A nanobody against a LytR/AlgR family transcriptional regulator

The starting design is a 113-residue nanobody that meets its target, a LytR/AlgR family regulator from Eubacteriales, with all three CDRs and part of its framework. The structures here are computed rather than measured, and every effect rests on a prediction of the interface.

Target, possibly a single domain of the protein: MKLICREGDVNLTKDNFVYAESELHYVSIWVLENDALQKYSLRITLDGLEKQITVSDIWRIHKSFLVNATYVKAIRRYGVNLTTGNILSVSRAKYNAIQQKYTEYNRKICK

Starting nanobody, numbered sequentially: QVQLQESGGGLVQAGGSLRLSCAASGNISSVLHRGWYRQAPGKEREFVAAILGSGRTNYADSVKGRFTISRDNAKNTVYLQMNSLKPEDTAVYYCASITRNYWGQGTQVTVSS

Folding the sequences together gives this model.
């Protein structure tokens, strides 16, 4: 999936998409590249991005955050901890549902 | 195609140390970002530590301050230095890509009290 961003073009995949964050007039997409996590900015809504990135493992954890489930290492009451080291806010109303999604996701990858 | 191979597991007394290795062969770029997971009998596999290609590290709360993840790019190897080991650290330890698409076969770590 090719996106034309302020920083340049990016080919977004299931594996390189880590999370997206809503800002005032932009969505920031954080992409895992060879060496580091890189920021790409789009003039789009988070809802609009969520509809474009239609993969089964993308979670809306907050009004301001989308996360790829494969990078989630823990769900805490104060935030979703990522394997990349980031901590993202989770809505109090979404906490129990996201905890259940996490449990089911981990069951799928355990043999 | 890429292969991950763990080594360095074994039996150690509480308070002891072990160093695990995760060597990569084949398409190494697909496993540049790596992590360690562990699974104790009867429990779910849990995150231990990760290291990005940049060198940025991240740890589970239960191992912070005791375990150190590092890399040797010349050998395409990621290490887990485990110090101050506890019986609760007993598990099979797995190396994986950060996307969890590629896994090693696991190495047993047993910590006796």
């Amino acid at each position: 999936m090719k996106l034309i961003c302020r920083e340049g073009d990016v080919n977004l995949t299931k594996d390189n998409f880590v999370y997206a964050e809503s800002e005032l007039h932009y969505v920031s997409i954080w992409v895992l590249e060879n060496d580091a996590l890189q920021k790409y900015s789009l003039r789009i809504t988070l809802d609009g991005l969520e509809k474009q990135i239609t993969v089964s493992d993308i979670w809306r954890i907050h009004k301001s955050f989308l996360v790829n489930a494969t990078y989630v290492k823990a769900i805490r009451r104060y935030g979703v901890n990522l394997t990349t080291g980031n901590i993202l806010s989770v809505s109090r109303a979404k906490y129990n549902a996201i905890q259940q999604k996490y449990t089911e996701y981990n069951r799928k990858i355990c043999k | 195609q890429v292969q991950l191979q763990e080594s360095g597991g074994g039996l150690v007394q509480a308070g002891g140390s072990l160093r695990l290795s995760c060597a990569a062969s084949g398409n190494i770029s697909s496993v540049l970002h790596r992590g360690w997971y562990r699974q104790a009998p009867g429990k779910e596999r849990e995150f231990v530590a990760a290291i990005l290609g940049s060198g940025r590290t991240n740890y589970a709360d239960s191992v912070k301050g005791r375990f150190t993840i590092s890399r040797d790019n010349a050998k395409n190897t990621v290490y887990l230095q485990m110090n101050s080991l506890k019986p609760e650290d007993t598990a099979v330890y797995y190396c994986a890509s950060i996307t969890r698409n590629y896994w090693g076969q696991g190495t047993q770590v047993t910590v006796s009290s």

CDR1 and the tip of CDR2 sit against the target's Asn34–Asp35 loop. Further along, the binder's Asn58, Tyr59 and framework Phe47 gather around target Lys73, while binder Asp61 pairs with target Arg76. CDR3 lies across the target's Asp15 and helical Ala69–Tyr71. Each mutant carries one swap in the binder and is compared with the incumbent, the best design so far.

We begin with Arg100 to Lys in CDR3. The arginine hydrogen-bonds to the backbone of target Ala69 and Thr70 and rests against Thr70 and Ile109. Predicted affinity following the swap turns out far lower, and no reliable pose emerges. Lysine keeps the charge, so what it lacks is probably the guanidinium's reach and spread of hydrogen-bond donors.

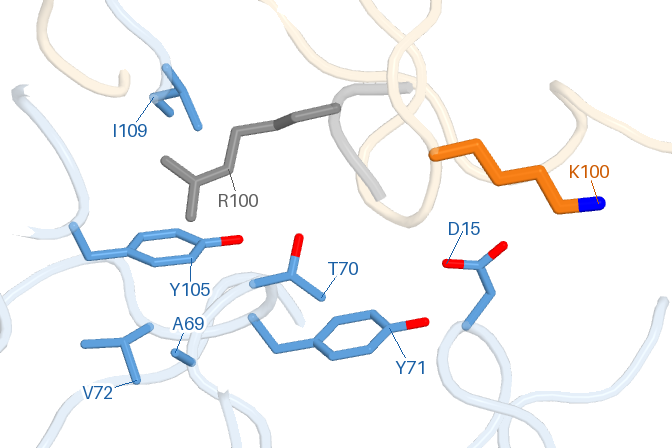
Arg100 to Lys overlaid on the earlier pose near target Ala69, Thr70 and Ile109, with the old side chain gray, the new one orange and target residues blue. The close-ups each come from a single predicted structure, whose polar contacts are dashed; a bond that most other predictions lack is treated as absent in the text.

Arg56 to Lys changes a CDR2 residue that only grazes target Thr84 and Gly85. Following this swap, the nanobody is predicted to bind more strongly, and it becomes the incumbent. Lys56 hydrogen-bonds to the Thr84 backbone, perhaps because its smaller head fits the loop better. Binder Thr99 and Trp103 also gain contact with target Tyr71 and Cys110, respectively, while the Asp61 salt bridge drops out, so the cause may not be purely local.

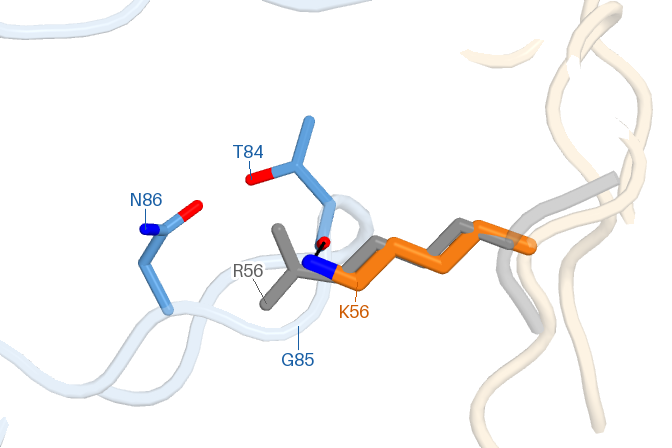
Arg56 to Lys beside target Thr84, Gly85 and Asn86.

Ser54 to Asn alters a CDR2 residue that lies against target Asp35, with a backbone-to-backbone hydrogen bond and another bond to that residue's backbone. The predicted outcome for engagement of the target is an improvement, and Asn54 is carried forward. It keeps the packing and only the backbone-to-backbone bond, while binder Leu52 settles onto target Thr84. A subtle reseating of the loop may be responsible.

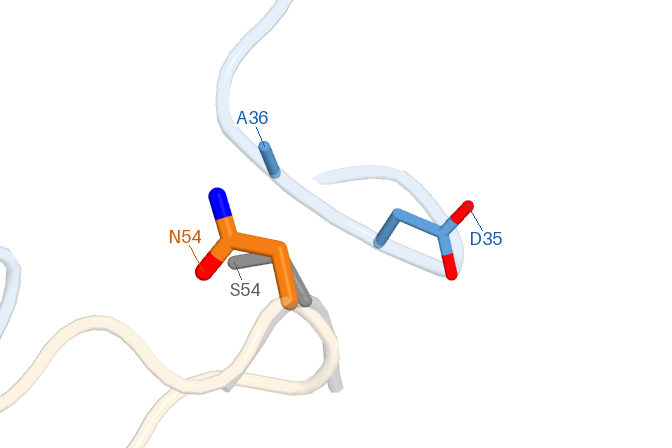
Ser54 to Asn beside target Asp35 and Ala36.

Asn54 to Arg replaces that asparagine, with its packing and backbone bond to Asp35. The modelled complex is likely far looser than the incumbent's. Arg54 forms a salt bridge with Asp35, but the backbone bond and the Leu52 contact disappear. Seating the loop closely seems to matter more here than pairing charges.

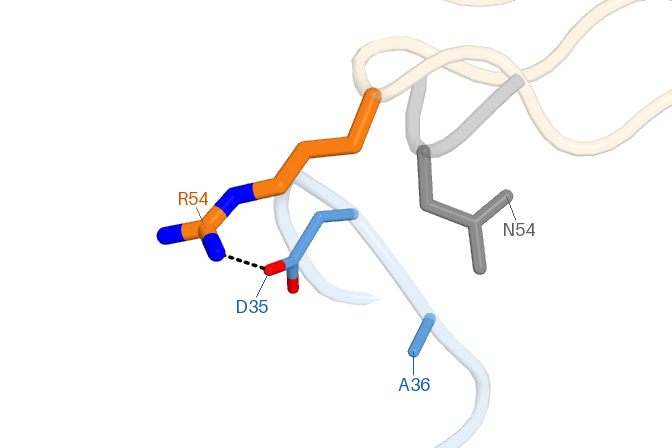
Asn54 to Arg beside target Asp35 and Ala36.

Tyr59 to Arg changes a CDR2 residue that hydrogen-bonds to target Lys73 through its backbone. For predicted binding, the swap is very harmful, leaving no dependable pose. The contacts do not explain this, though the ring may support the nanobody's own structure.

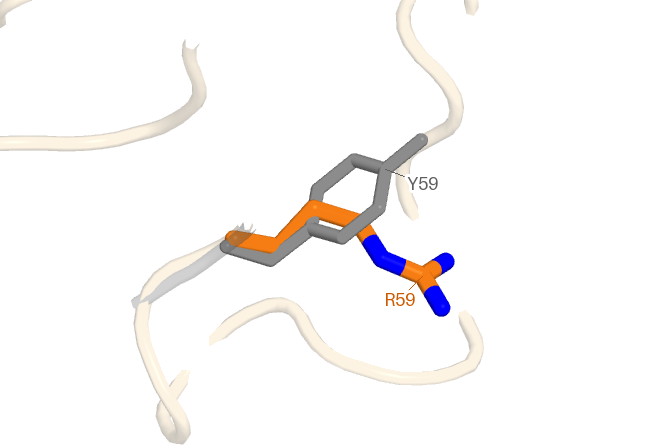
Tyr59 to Arg overlaid on the earlier pose, with no target residue near enough to draw.

Thr99 to Glu alters a CDR3 residue that touches target Asp15 and bonds through its backbone to Thr70. Computed affinity turns out far lower. The nanobody adopts a different pose, with Glu99 against target Thr70, hydrogen-bonded to Tyr105 and close to the like-charged Asp57. Presumably a longer, acidic side chain is unwelcome beside Asp15 in the original pose.

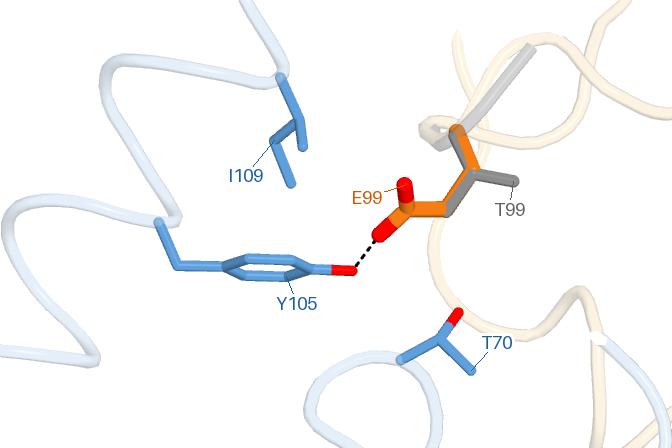
Thr99 to Glu near target Thr70, Tyr105 and Ile109, with the old binder overlaid on the new pose.

Leu32 to Glu replaces a CDR1 residue resting on target Asn34. The mutant is expected to bind far more weakly, and the prediction finds no settled arrangement. Repulsion from the neighbouring target Asp35 is a plausible cause.

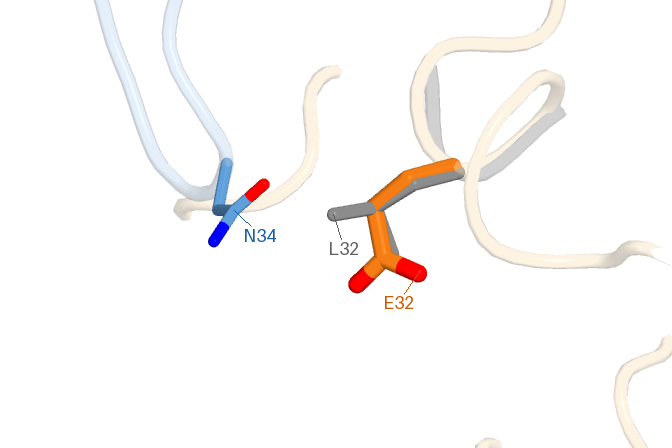
Leu32 to Glu overlaid on the earlier pose beside target Asn34.

Ile98 to Asn changes the CDR3 residue nestled against target Tyr71 and Thr83. The predicted outcome is a large loss, without a trustworthy pose. A polar amide is probably a poor substitute on this largely nonpolar patch.

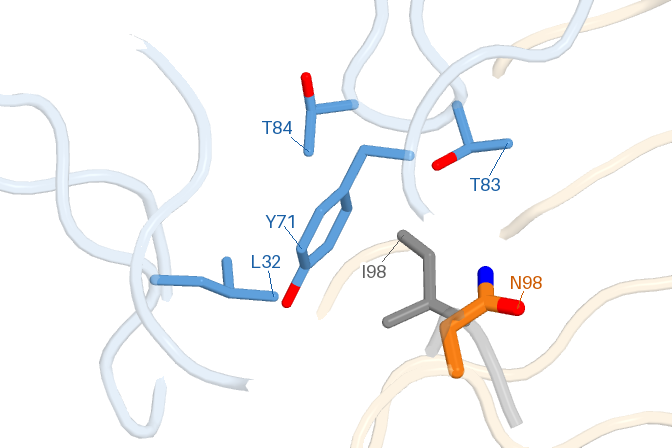
Ile98 to Asn overlaid on the earlier pose near target Leu32, Tyr71 and Thr83.

Gly53 to His adds a side chain where CDR2 just brushes target Asn34 and Asp35. The complex is predicted to be far looser, and its geometry is uncertain. The ring may crowd the loop, or the turn may need glycine's flexibility.

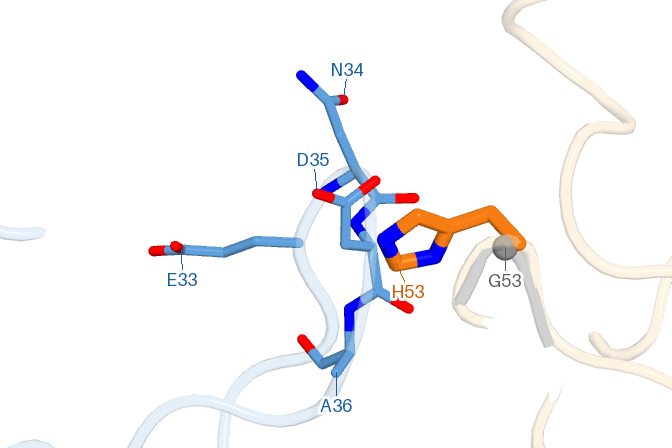
Gly53 to His overlaid on the earlier pose beside target Glu33 through Ala36.

Ile98 to Tyr returns to the contact with target Tyr71 and Thr83. For modelled binding, it is very harmful, again with no credible pose. The aromatic ring may be too large for the space.

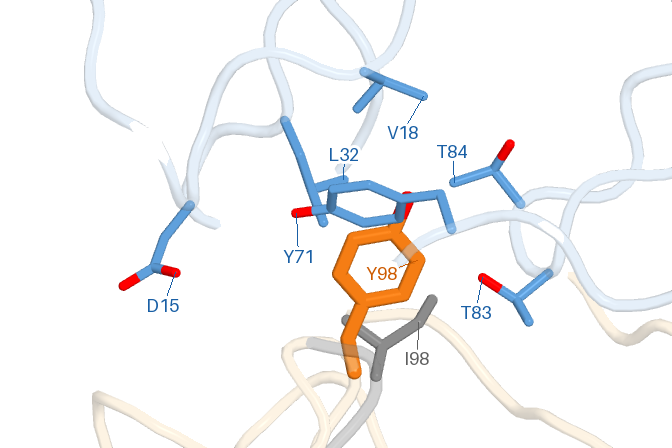
Ile98 to Tyr overlaid on the earlier pose near target Asp15, Leu32, Tyr71 and Thr83.

Ile98 to Leu puts an isomer at the same Tyr71 and Thr83 contact. Predicted affinity turns out far lower, and the nanobody cannot be placed reliably. Size and hydrophobicity are conserved, so branching may matter in this background, though no contacts are available to confirm it.

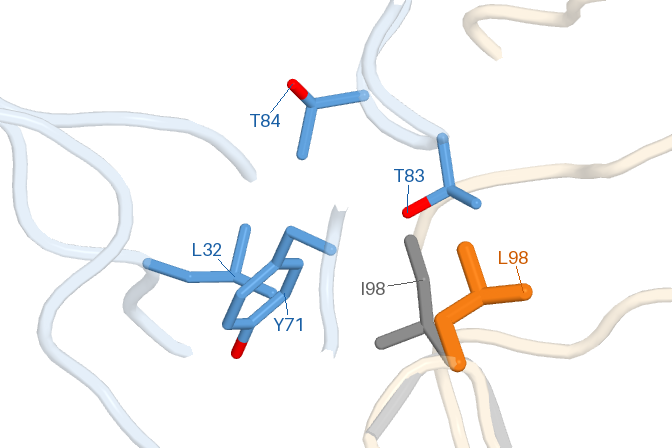
Ile98 to Leu overlaid on the earlier pose near target Leu32, Tyr71 and Thr83.

Leu32 to Arg revisits the CDR1 contact with target Asn34. Following this swap, the nanobody is predicted to bind more strongly, and it takes over as the incumbent. Arg32 lies against target Asp35 and forms a salt bridge with it, although Leu52 leaves Thr84. Taken with the glutamate mutant, this suggests a position that senses the loop's negative charge.

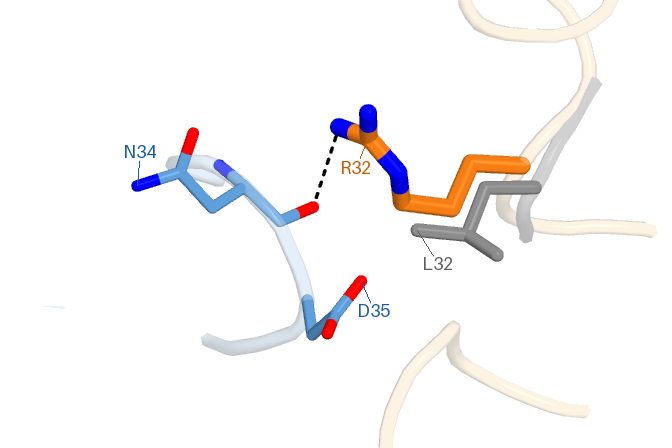
Leu32 to Arg beside target Asn34 and Asp35.

Gly53 to His is now made in the Arg32 background, where the glycine only skims target Asp35. The computed outcome is a loss. His53 packs against Asp35 and hydrogen-bonds to it, and binder His33 gains a bond to the target's Glu33 backbone. The added contacts do not account for the decline, which may reflect strain in the turn.

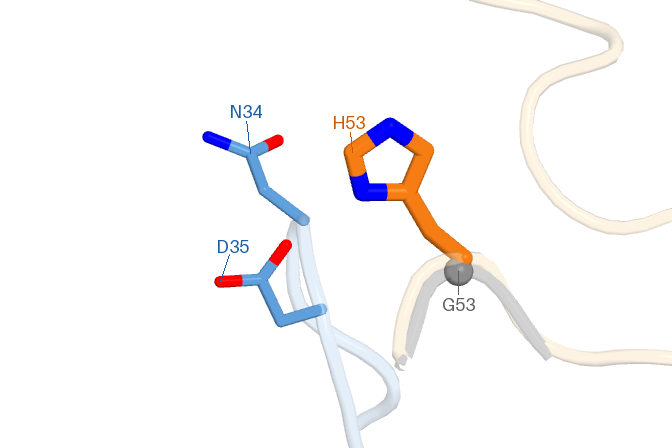
Gly53 to His beside target Asn34 and Asp35.

Ala50 to Leu enlarges a CDR2 residue in marginal contact with target Thr83. The modelled complex is likely far looser than the incumbent's. Leu50 makes no better contact, binder Ile98 shifts from Thr83 to the target's Leu32, and framework Glu44 loses the packing it had acquired against target Arg107. The extra bulk seems to disturb its neighbours.

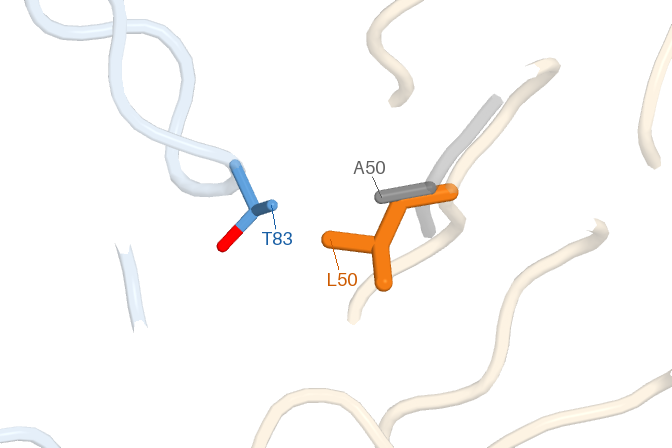
Ala50 to Leu beside target Thr83.

Arg32 to Asn replaces the CDR1 residue salt-bridged to target Asp35. For predicted binding, the swap is essentially inconsequential, and Arg32 stays. Asn32 hydrogen-bonds to the target's Asn34 backbone, His33 bonds to the Glu33 backbone, and Leu52 regains Thr84. The salt bridge thus appears dispensable, and a neutral hydrogen-bond donor serves about as well.

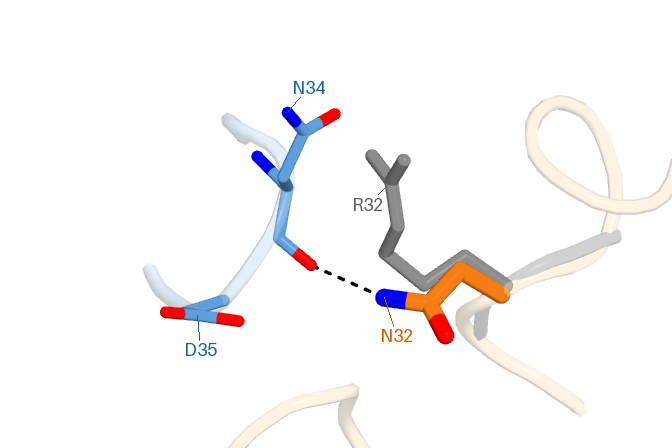
Arg32 to Asn beside target Asn34 and Asp35.

Ile98 to Leu is repeated with Arg32 present, the isoleucine still resting on target Tyr71 and Thr83. Computed affinity turns out about unchanged, and Ile98 is retained. Leucine keeps both contacts, and binder Gly53 gains a backbone-to-backbone bond with target Asp35. A firmer hold at CDR1 may let the interface absorb a change it did not tolerate before.

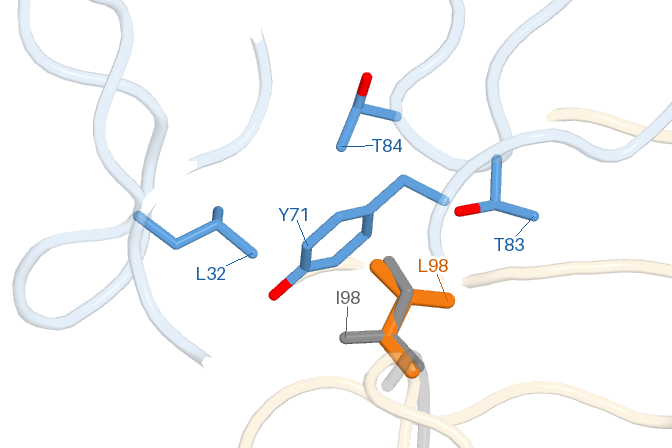
Ile98 to Leu near target Leu32, Tyr71 and Thr83.

Arg100 to Leu replaces an arginine that now bonds to target Asn106 as well as the Ala69 and Thr70 backbone, and still lies against Thr70 and Ile109. The mutant is predicted to bind far more weakly. Leu100 keeps only Ile109, while binder Thr99 loses its bond to Thr70 and Glu44 its salt bridge with target Arg107. As with lysine, the missing guanidinium is the likely reason.

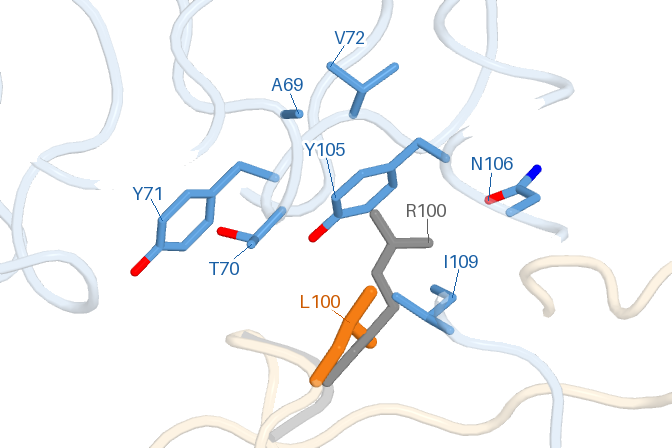
Arg100 to Leu near target Ala69, Thr70, Asn106 and Ile109.

The best design overall combines Arg56 to Lys, Ser54 to Asn and Leu32 to Arg. It is predicted to bind far better than the start, with a confidently modelled interface. In that model the Asp61 salt bridge is back and the Lys56 hydrogen bond is absent, so neither should be treated as a fixed feature.

Final nanobody: QVQLQESGGGLVQAGGSLRLSCAASGNISSVRHRGWYRQAPGKEREFVAAILGNGKTNYADSVKGRFTISRDNAKNTVYLQMNSLKPEDTAVYYCASITRNYWGQGTQVTVSS

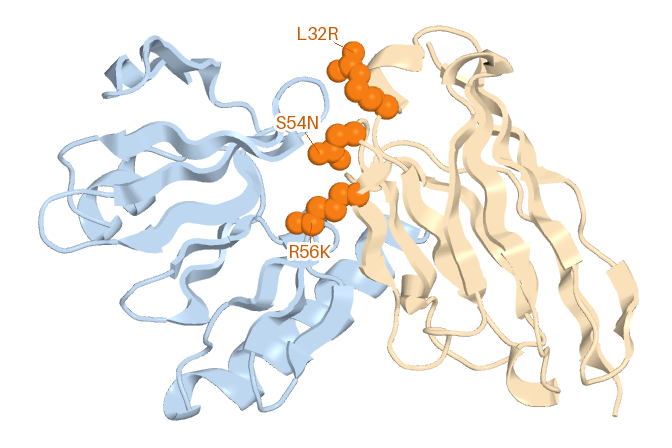
The final complex, with the target pale blue, the binder pale orange and side chains that differ from the start as orange spheres.

The predictions favor a binder that grips both the target's Ala69–Tyr71 helix and its Asn34–Asp35 loop. At the helix, CDR3 needs arginine at 100, threonine rather than glutamate at 99, and an aliphatic residue at 98, with isoleucine more dependable than leucine. At the loop, the preference is for arginine or asparagine at binder position 32, glycine at 53 and asparagine at 54. Lysine at 56, alanine at 50 and tyrosine at 59 are also favored. Binder Phe47 and Asn58 around target Lys73, and the salt bridges from Glu44 and Asp61, complete the modelled interface, though none was varied. The predictions argue against acidic side chains near target Asp15 and Asp35, extra bulk at binder positions 50, 53 and 98, and a salt bridge from position 54 gained at the cost of its backbone hydrogen bond.